User: The target is the Mor transcription activator domain-containing protein from Comamonas.

Target sequence: MTKEKRQQLADAAILVLVEQFGHSVAKHLVNALGRPEVVAAFPRVLATQHAQQLHAEGLSPRDASYRIAELTGMSVRNARRYADAAGQAEST

Starting nanobody, numbered sequentially rather than by an antibody scheme: QVQLQESGGGLVQAGGSLRLSCAGSGRIRNVVVMAWFRQAPGKEREFVSSISTEDGDQVYRDSVKGRFTIARDNAANAVYLQMNSLKPEDTAVYYCAAFSFLSAKFYWGQGTQVTVSS

The predicted pose of the binder on its target:
Amino acid sequence: MTKEKRQQLADAAILVLVEQFGHSVAKHLVNALGRPEVVAAFPRVLATQHAQQLHAEGLSPRDASYRIAELTGMSVRNARRYADAAGQAEST
Amino acid sequence: QVQLQESGGGLVQAGGSLRLSCAGSGRIRNVVVMAWFRQAPGKEREFVSSISTEDGDQVYRDSVKGRFTIARDNAANAVYLQMNSLKPEDTAVYYCAAFSFLSAKFYWGQGTQVTVSS
Repeated sequence: MTKEKRQQLADAAILVLVEQFGHSVAKHLVNALGRPEVVAAFPRVLATQHAQQLHAEGLSPRDASYRIAELTGMSVRNARRYADAAGQAEST
Repeated sequence: QVQLQESGGGLVQAGGSLRLSCAGSGRIRNVVVMAWFRQAPGKEREFVSSISTEDGDQVYRDSVKGRFTIARDNAANAVYLQMNSLKPEDTAVYYCAAFSFLSAKFYWGQGTQVTVSS
């Protein structure tokens, strides 16, 4: 299995867990999976999905960035990049 | 592709103990996590505990830490939940779940009722 396919599988697993159980339970299950590639991918996948949800709910990129940072533990500056990206992807 | 069967539920007095069992069959070697969830009437299903089938790492919901213990029997393809110091708020239907990483899919048992009387 290639590195790209392994990362795609990790991303898919994270999305299933988040959609079925929400972010808090998904974090517990990601830790129980015990796969380093999934643990490392979790903040990025979560930030991307949450940014898309908050944008669809009408939050500004600024407000969304604080929510994403709180959820993922990343910096507000880093979270802003995801919030901005969600707005630009939808407009195109 | 994975079938799960829970057993061991029942009626117990507060402070008592129960041991739930979950037997797995089918493509269980693709399962990387086995877990217990519960659902009380009028509430959403909630995570209780999980165990990695790869390294045995255990995760618990905070409200059950120190009271519940998850364990796996590799030879029997089974997972157990030892529930001690039971409280009325532990009353729920308990579900066994298994996660296949390759299919990115959860498989669920039918559930077993646990009722803790005061």

Expert: All structures and binding changes here are computed predictions, not laboratory measurements.

User: The first trial puts threonine, glutamine and proline in place of the binder's Phe99, Phe101 and Phe106, CDR3 rings that cover target residues including Leu9, Ala13, Leu17 and Phe21. Does that make it a weaker binder?

Expert: Yes, it is predicted to be weaker, so the starting design remains the incumbent. No reliable pose emerges, probably because so much nonpolar surface is lost at once.

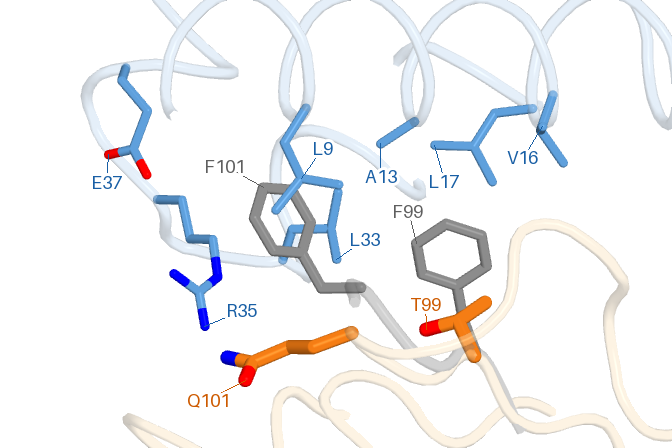
Threonine and glutamine in place of Phe99 and Phe101, overlaid on the earlier pose near target Leu9, Ala13 and Leu17, with old side chains gray, new ones orange and target residues blue. Each close-up shows one of several predicted models, with close polar atoms joined by dashes; the discussion ignores those that don't recur across predictions.

User: The binder's Glu54 forms a salt bridge with target Arg35, and its Phe106 touches target Leu17, Phe21 and Leu29. What consequence do arginine in place of Glu54 and leucine in place of Phe106 have?

Expert: Predicted binding becomes far stronger, making this the incumbent. The binder shifts: its Arg54 hydrogen-bonds to the backbone of target Leu33 and lies against Leu33 and Gly34, while its Leu106 meets target Gln20 and Phe21. Arginine's reach may suit that helix end, but either replacement could drive the gain.

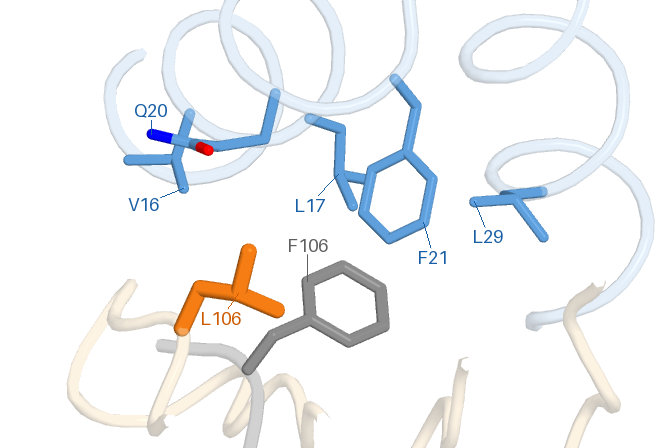
Leucine in place of Phe106, near target Leu17, Gln20 and Phe21.

User: How does recognition change with serine in place of that Arg54 and leucine in place of Phe101, which contacts target Leu9, Ala13, Arg35 and Val38?

Expert: Modelled recognition worsens sharply. The binder has no dependable placement, perhaps because serine is too short to reach the target backbone.

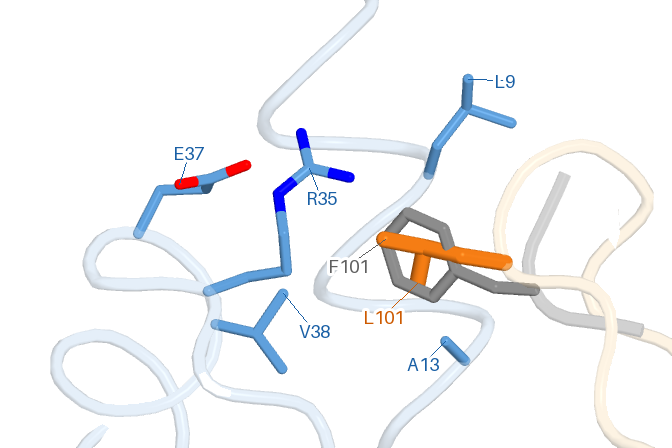
Leucine in place of Phe101, near target Leu9, Arg35 and Val38.

User: Leucine in place of Phe101 again, now with serine in place of Leu102, which grazes target Leu9: keep or toss?

Expert: Either; predicted binding is about the same, and the incumbent stays. The binder's Leu101 retains only target Arg35, and its Ser102 still grazes target Leu9. This tolerance suggests that losing Arg54 was the previous trial's main problem.

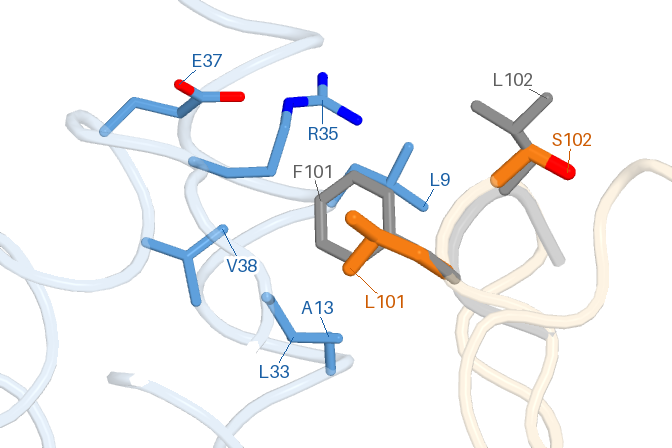
Leucine and serine in place of Phe101 and Leu102, near target Leu9 and Arg35.

User: Take tyrosine in place of Arg54, glycine in place of Phe101 and isoleucine in place of Leu106, whose target partners include Leu33, Arg35 and Phe21 respectively. Is the binder weaker?

Expert: Yes, far weaker in the prediction. No convincing complex forms, plausibly because arginine's backbone bond and the side chain at 101 disappear together.

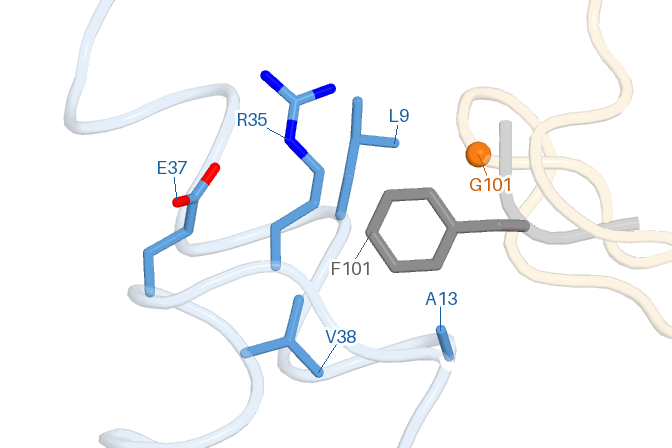
Glycine in place of Phe101, near target Leu9, Ala13 and Arg35.

User: Binder Ala35 touches target Phe21, binder Asp57 hydrogen-bonds to target His28, and binder Phe99 covers target Ala13, Val16 and Leu17. What follows from leucine, glutamate and glycine in their respective places?

Expert: Computed binding becomes much weaker, and the pose is uncertain. Glycine may leave a hollow against the target helix, while leucine may crowd target Phe21.

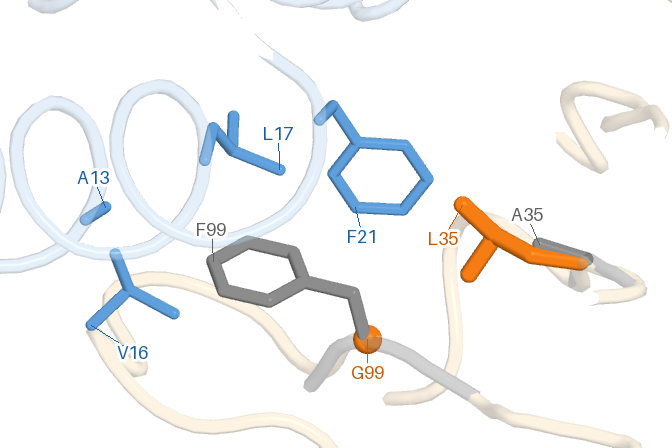
Glycine and leucine in place of Phe99 and Ala35, overlaid on the earlier pose near target Val16, Leu17 and Phe21.

User: How is recognition altered by methionine in place of Val59, which rests on target Val25 and His28, and glutamate in place of Phe101, beside target Arg35?

Expert: Predicted recognition worsens greatly, with no trustworthy pose. Glutamate could in principle pair with target Arg35, but its charge probably suits neighbouring Leu9, Ala13 and Val38 poorly. Methionine may also contribute.

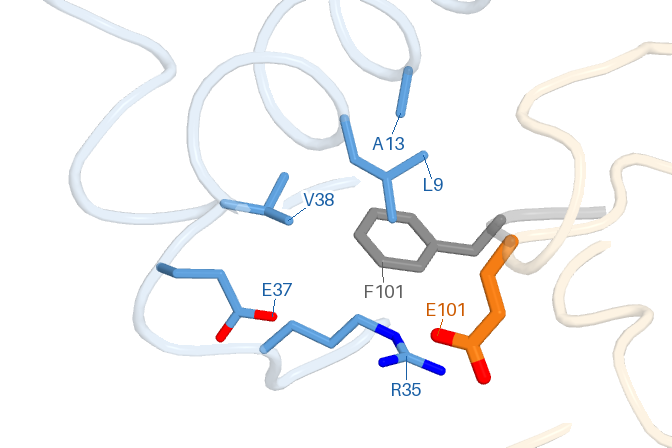
Glutamate in place of Phe101, overlaid on the earlier pose near target Leu9, Arg35 and Val38.

User: Tryptophan and isoleucine in place of Asp57 and Val59, both touching target His28, plus leucine in place of Phe99, over target Leu17: keep or toss?

Expert: Toss; binding is expected to be far worse. The binder finds no settled position. Added bulk near target His28 or a poorer fit at binder position 99 could be responsible.

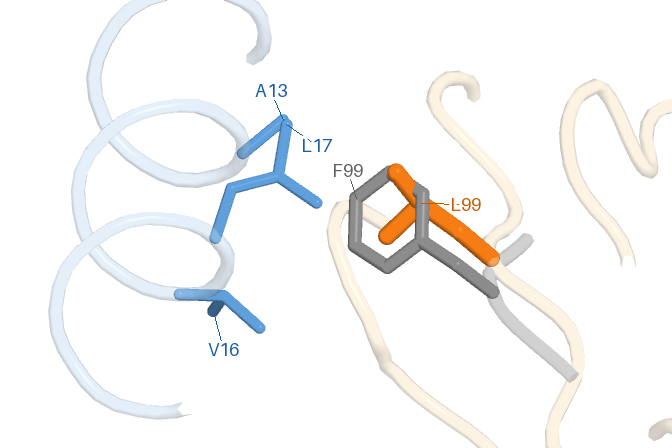
Leucine in place of Phe99, near target Ala13, Val16 and Leu17.

User: Does leucine alone in place of Arg54, which bonds to the backbone of target Leu33, weaken the binder?

Expert: Yes, predicted binding is far weaker, and no reliable pose remains. This trial isolates position 54. Leucine is shorter, uncharged and lacks side-chain hydrogen-bond donors, so nonpolar contact alone seems insufficient here.

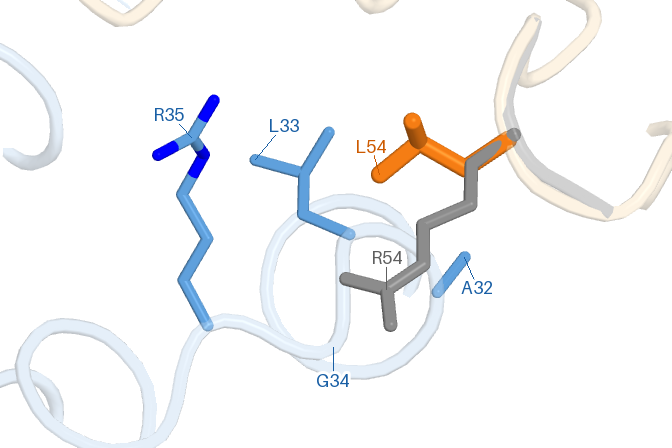
Leucine in place of Arg54, overlaid on the earlier pose near target Ala32, Leu33 and Gly34.

User: What happens to binding with arginine and phenylalanine in place of Ser52 and Asp55, both skimming target Ala32, and glycine in place of Phe101, against target Leu9 and Val38?

Expert: It becomes much weaker in the model, leaving the arrangement unresolved. The larger CDR2 residues may not fit, and glycine gives up the ring's packing.

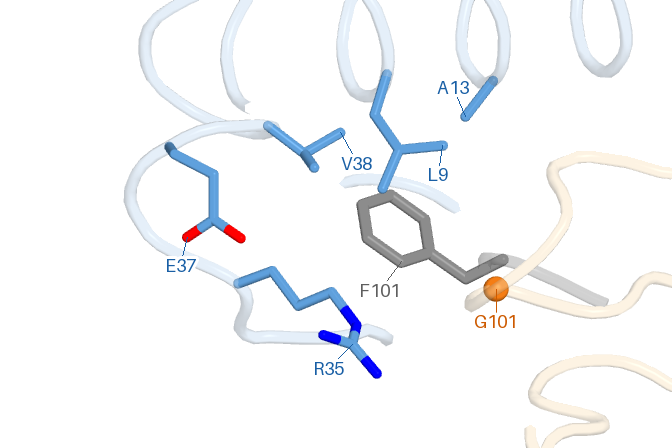
Glycine in place of Phe101, overlaid on the earlier pose near target Leu9, Arg35 and Val38.

User: How does tyrosine in place of Phe101, among target Leu9, Ala13, Arg35 and Val38, alter recognition?

Expert: Predicted recognition improves, and this becomes the incumbent. Tyrosine keeps the same partners, so the contacts do not explain the gain. Its hydroxyl may suit the patch's polar edge while the ring preserves packing.

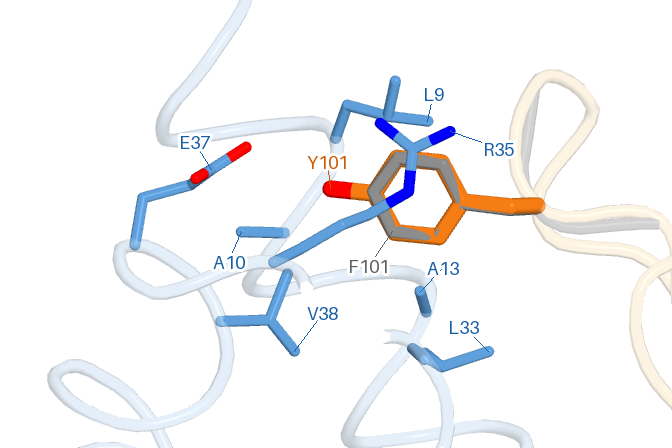
Tyrosine in place of Phe101, near target Leu9, Ala13, Arg35 and Val38.

User: Binder Arg54 now bonds to the backbones of target Ala32 and Leu33, binder Asp55 brushes target Ala32, and binder Phe99 covers target Leu17. Leucine, serine and lysine in their respective places: keep or toss?

Expert: Toss; computed binding worsens greatly, without a credible pose. Leucine at 54 was already harmful alone, and lysine probably adds the cost of burying a charge.

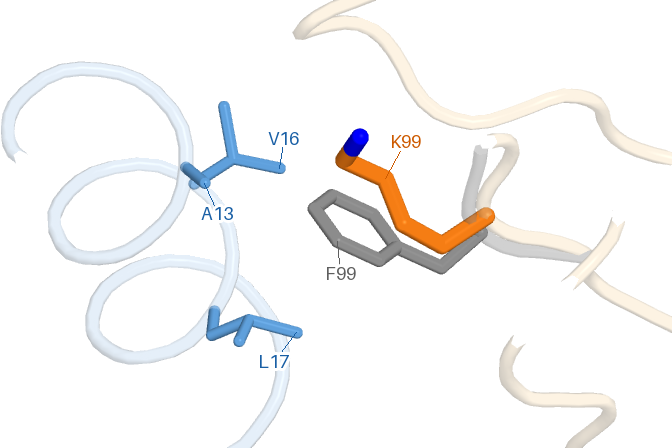
Lysine in place of Phe99, overlaid on the earlier pose near target Ala13, Val16 and Leu17.

User: Binder Val32 rests on target Leu33, while binder Ser50 and Leu102 just reach target Leu29 and Leu9. Do threonine, aspartate and valine in place of Val32, Ser50 and Leu102 weaken binding?

Expert: Yes, the predicted loss is large, and the binder's placement is unclear. A new hydroxyl and a charge beside target leucines may be unfavorable, though neither is tested alone.

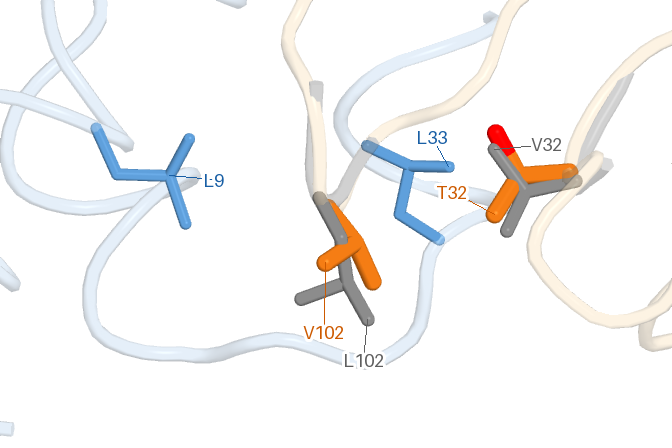
Threonine and valine in place of Val32 and Leu102, overlaid on the earlier pose near target Leu9 and Leu33.

User: What consequence follows from glutamine in place of Ala35, against target Phe21, glutamate in place of Asp55, near target Ala32, and asparagine in place of Asp57, bonded to target His28?

Expert: Modelled binding becomes far weaker, with no well-defined complex. Glutamine may be too large and polar beside target Phe21, but the milder replacements could matter too.

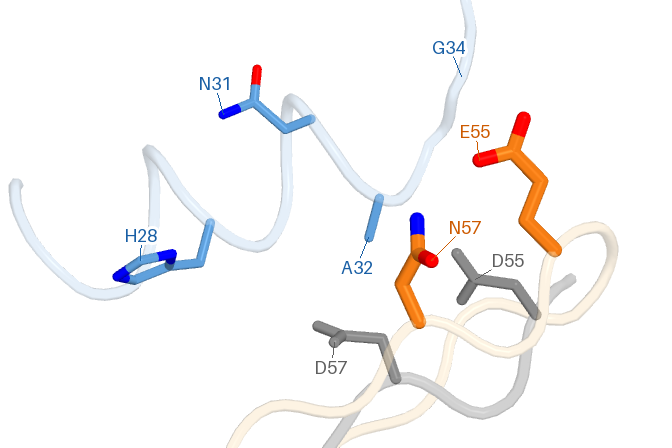
Asparagine and glutamate in place of Asp57 and Asp55, near target His28, Asn31 and Ala32.

User: Alanines go in place of Ser52 and Leu102, which lightly touch target Ala32 and Leu9 respectively, and proline in place of Ala104, on target Ala12 and Ala13. How does recognition change?

Expert: It is predicted to improve, and all three replacements enter the incumbent. The alanines keep those faint contacts, while the binder's Pro104 adds target Leu9. Proline may also stiffen CDR3, although its contribution is not isolated.

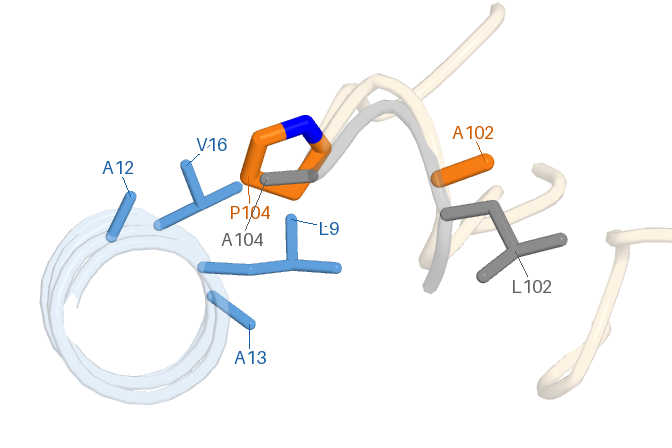
Proline and alanine in place of Ala104 and Leu102, near target Leu9, Ala12 and Ala13.

User: Arginine in place of Leu106, which sits against target Gln20 and Phe21: keep or toss?

Expert: Toss; expected binding falls steeply, and no firm pose is found. A long, charged side chain probably fits poorly where compact, nonpolar leucine sits.

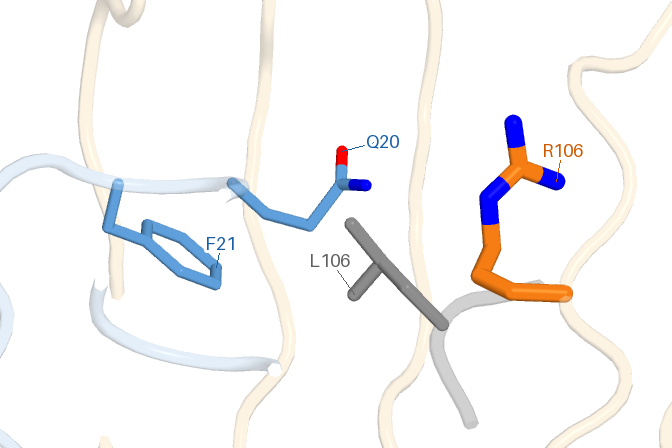
Arginine in place of Leu106, overlaid on the earlier pose near target Gln20 and Phe21.

User: Binder Val32 touches target Leu33, binder Asp57 now touches target Ala32, and binder Pro104 meets target Leu9, Ala12 and Ala13. Do leucine, tyrosine and tryptophan in their respective places make a weaker binder?

Expert: Yes, a much weaker one by prediction. Binder Leu32 contacts target Leu29 and Leu33, binder Tyr57 meets target His28, and binder Trp104 meets target Ala13 and Leu33. Other contacts appear, but the binder's Phe47, Arg54 and Val59 lose target Val25, Gly34 and His28 respectively. The extra bulk seems to rearrange the interface unfavorably.

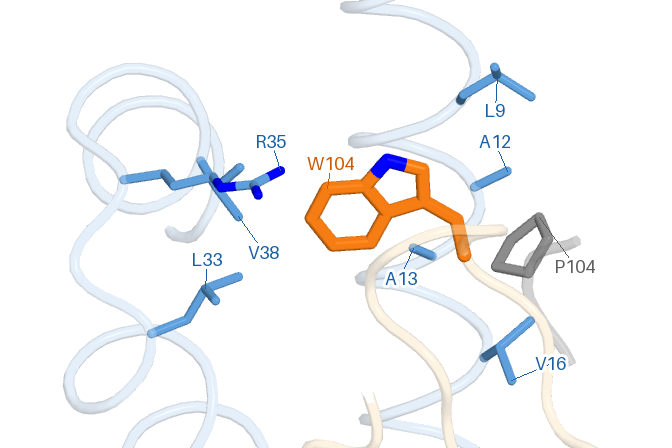
Tryptophan in place of Pro104, near target Leu9, Ala13 and Leu33.

User: What does tyrosine in place of Ala52, in glancing contact with target Ala32, do to binding?

Expert: Predicted binding becomes far weaker, with no dependable pose. Serine and alanine both fit here, so there is probably too little room for a ring.

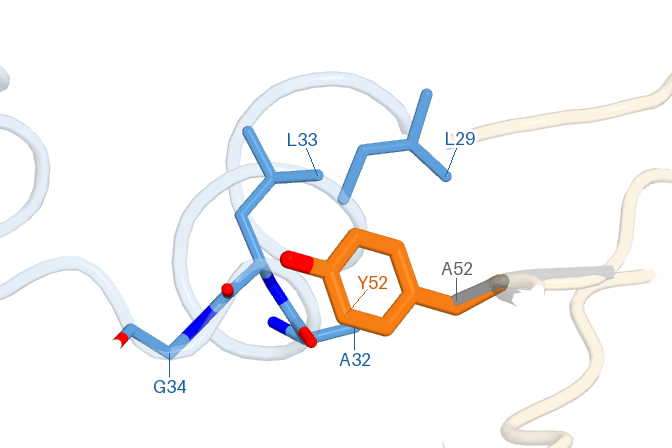
Tyrosine in place of Ala52, overlaid on the earlier pose near target Leu29, Ala32 and Leu33.

User: Which design comes out best overall?

Expert: The incumbent, carrying Ala52, Arg54, Tyr101, Ala102, Pro104 and Leu106, is predicted to bind far better than the start, with a confidently modelled interface.

Its sequence: QVQLQESGGGLVQAGGSLRLSCAGSGRIRNVVVMAWFRQAPGKEREFVSSIATRDGDQVYRDSVKGRFTIARDNAANAVYLQMNSLKPEDTAVYYCAAFSYASPKLYWGQGTQVTVSS

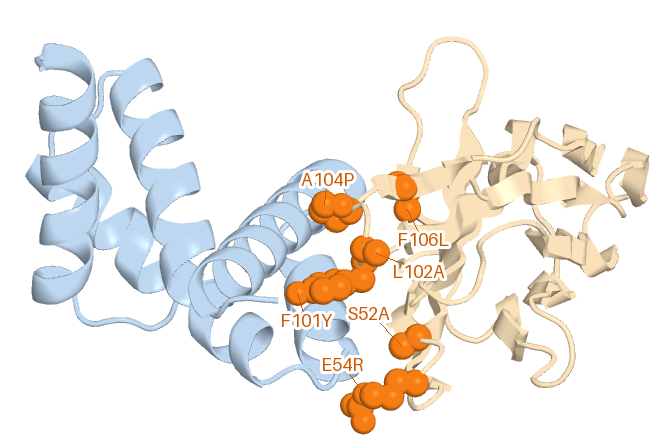
The final complex, with the target pale blue, the binder pale orange and side chains that differ from the start as orange spheres.

User: What does this target want from a binder?

Expert: The predictions favor nonpolar cover for its helices. In CDR3, that means Phe99 over target Ala13, Val16 and Leu17, and leucine at 106 against target Gln20 and Phe21. At binder position 101, tyrosine does best against target Leu9, Ala13, Arg35 and Val38, with leucine apparently tolerated. A compact residue such as proline suits binder position 104. The binder's Ala35, Phe37 and Phe47 surround target Phe21, while its Val32, Val33 and Val59 cover target Leu33, Leu29 and Val25.

They also favor arginine at binder position 54, donating hydrogen bonds to the backbone of target Ala32 and Leu33, and a small residue at binder position 52.

The clearest things to avoid in the binder, each predicted to be harmful alone, are leucine at 54, arginine at 106 and tyrosine at 52. Combined replacements argue less directly against losing the ring at 99, using glycine or glutamate at 101, and adding bulk at 35, 57 or 104.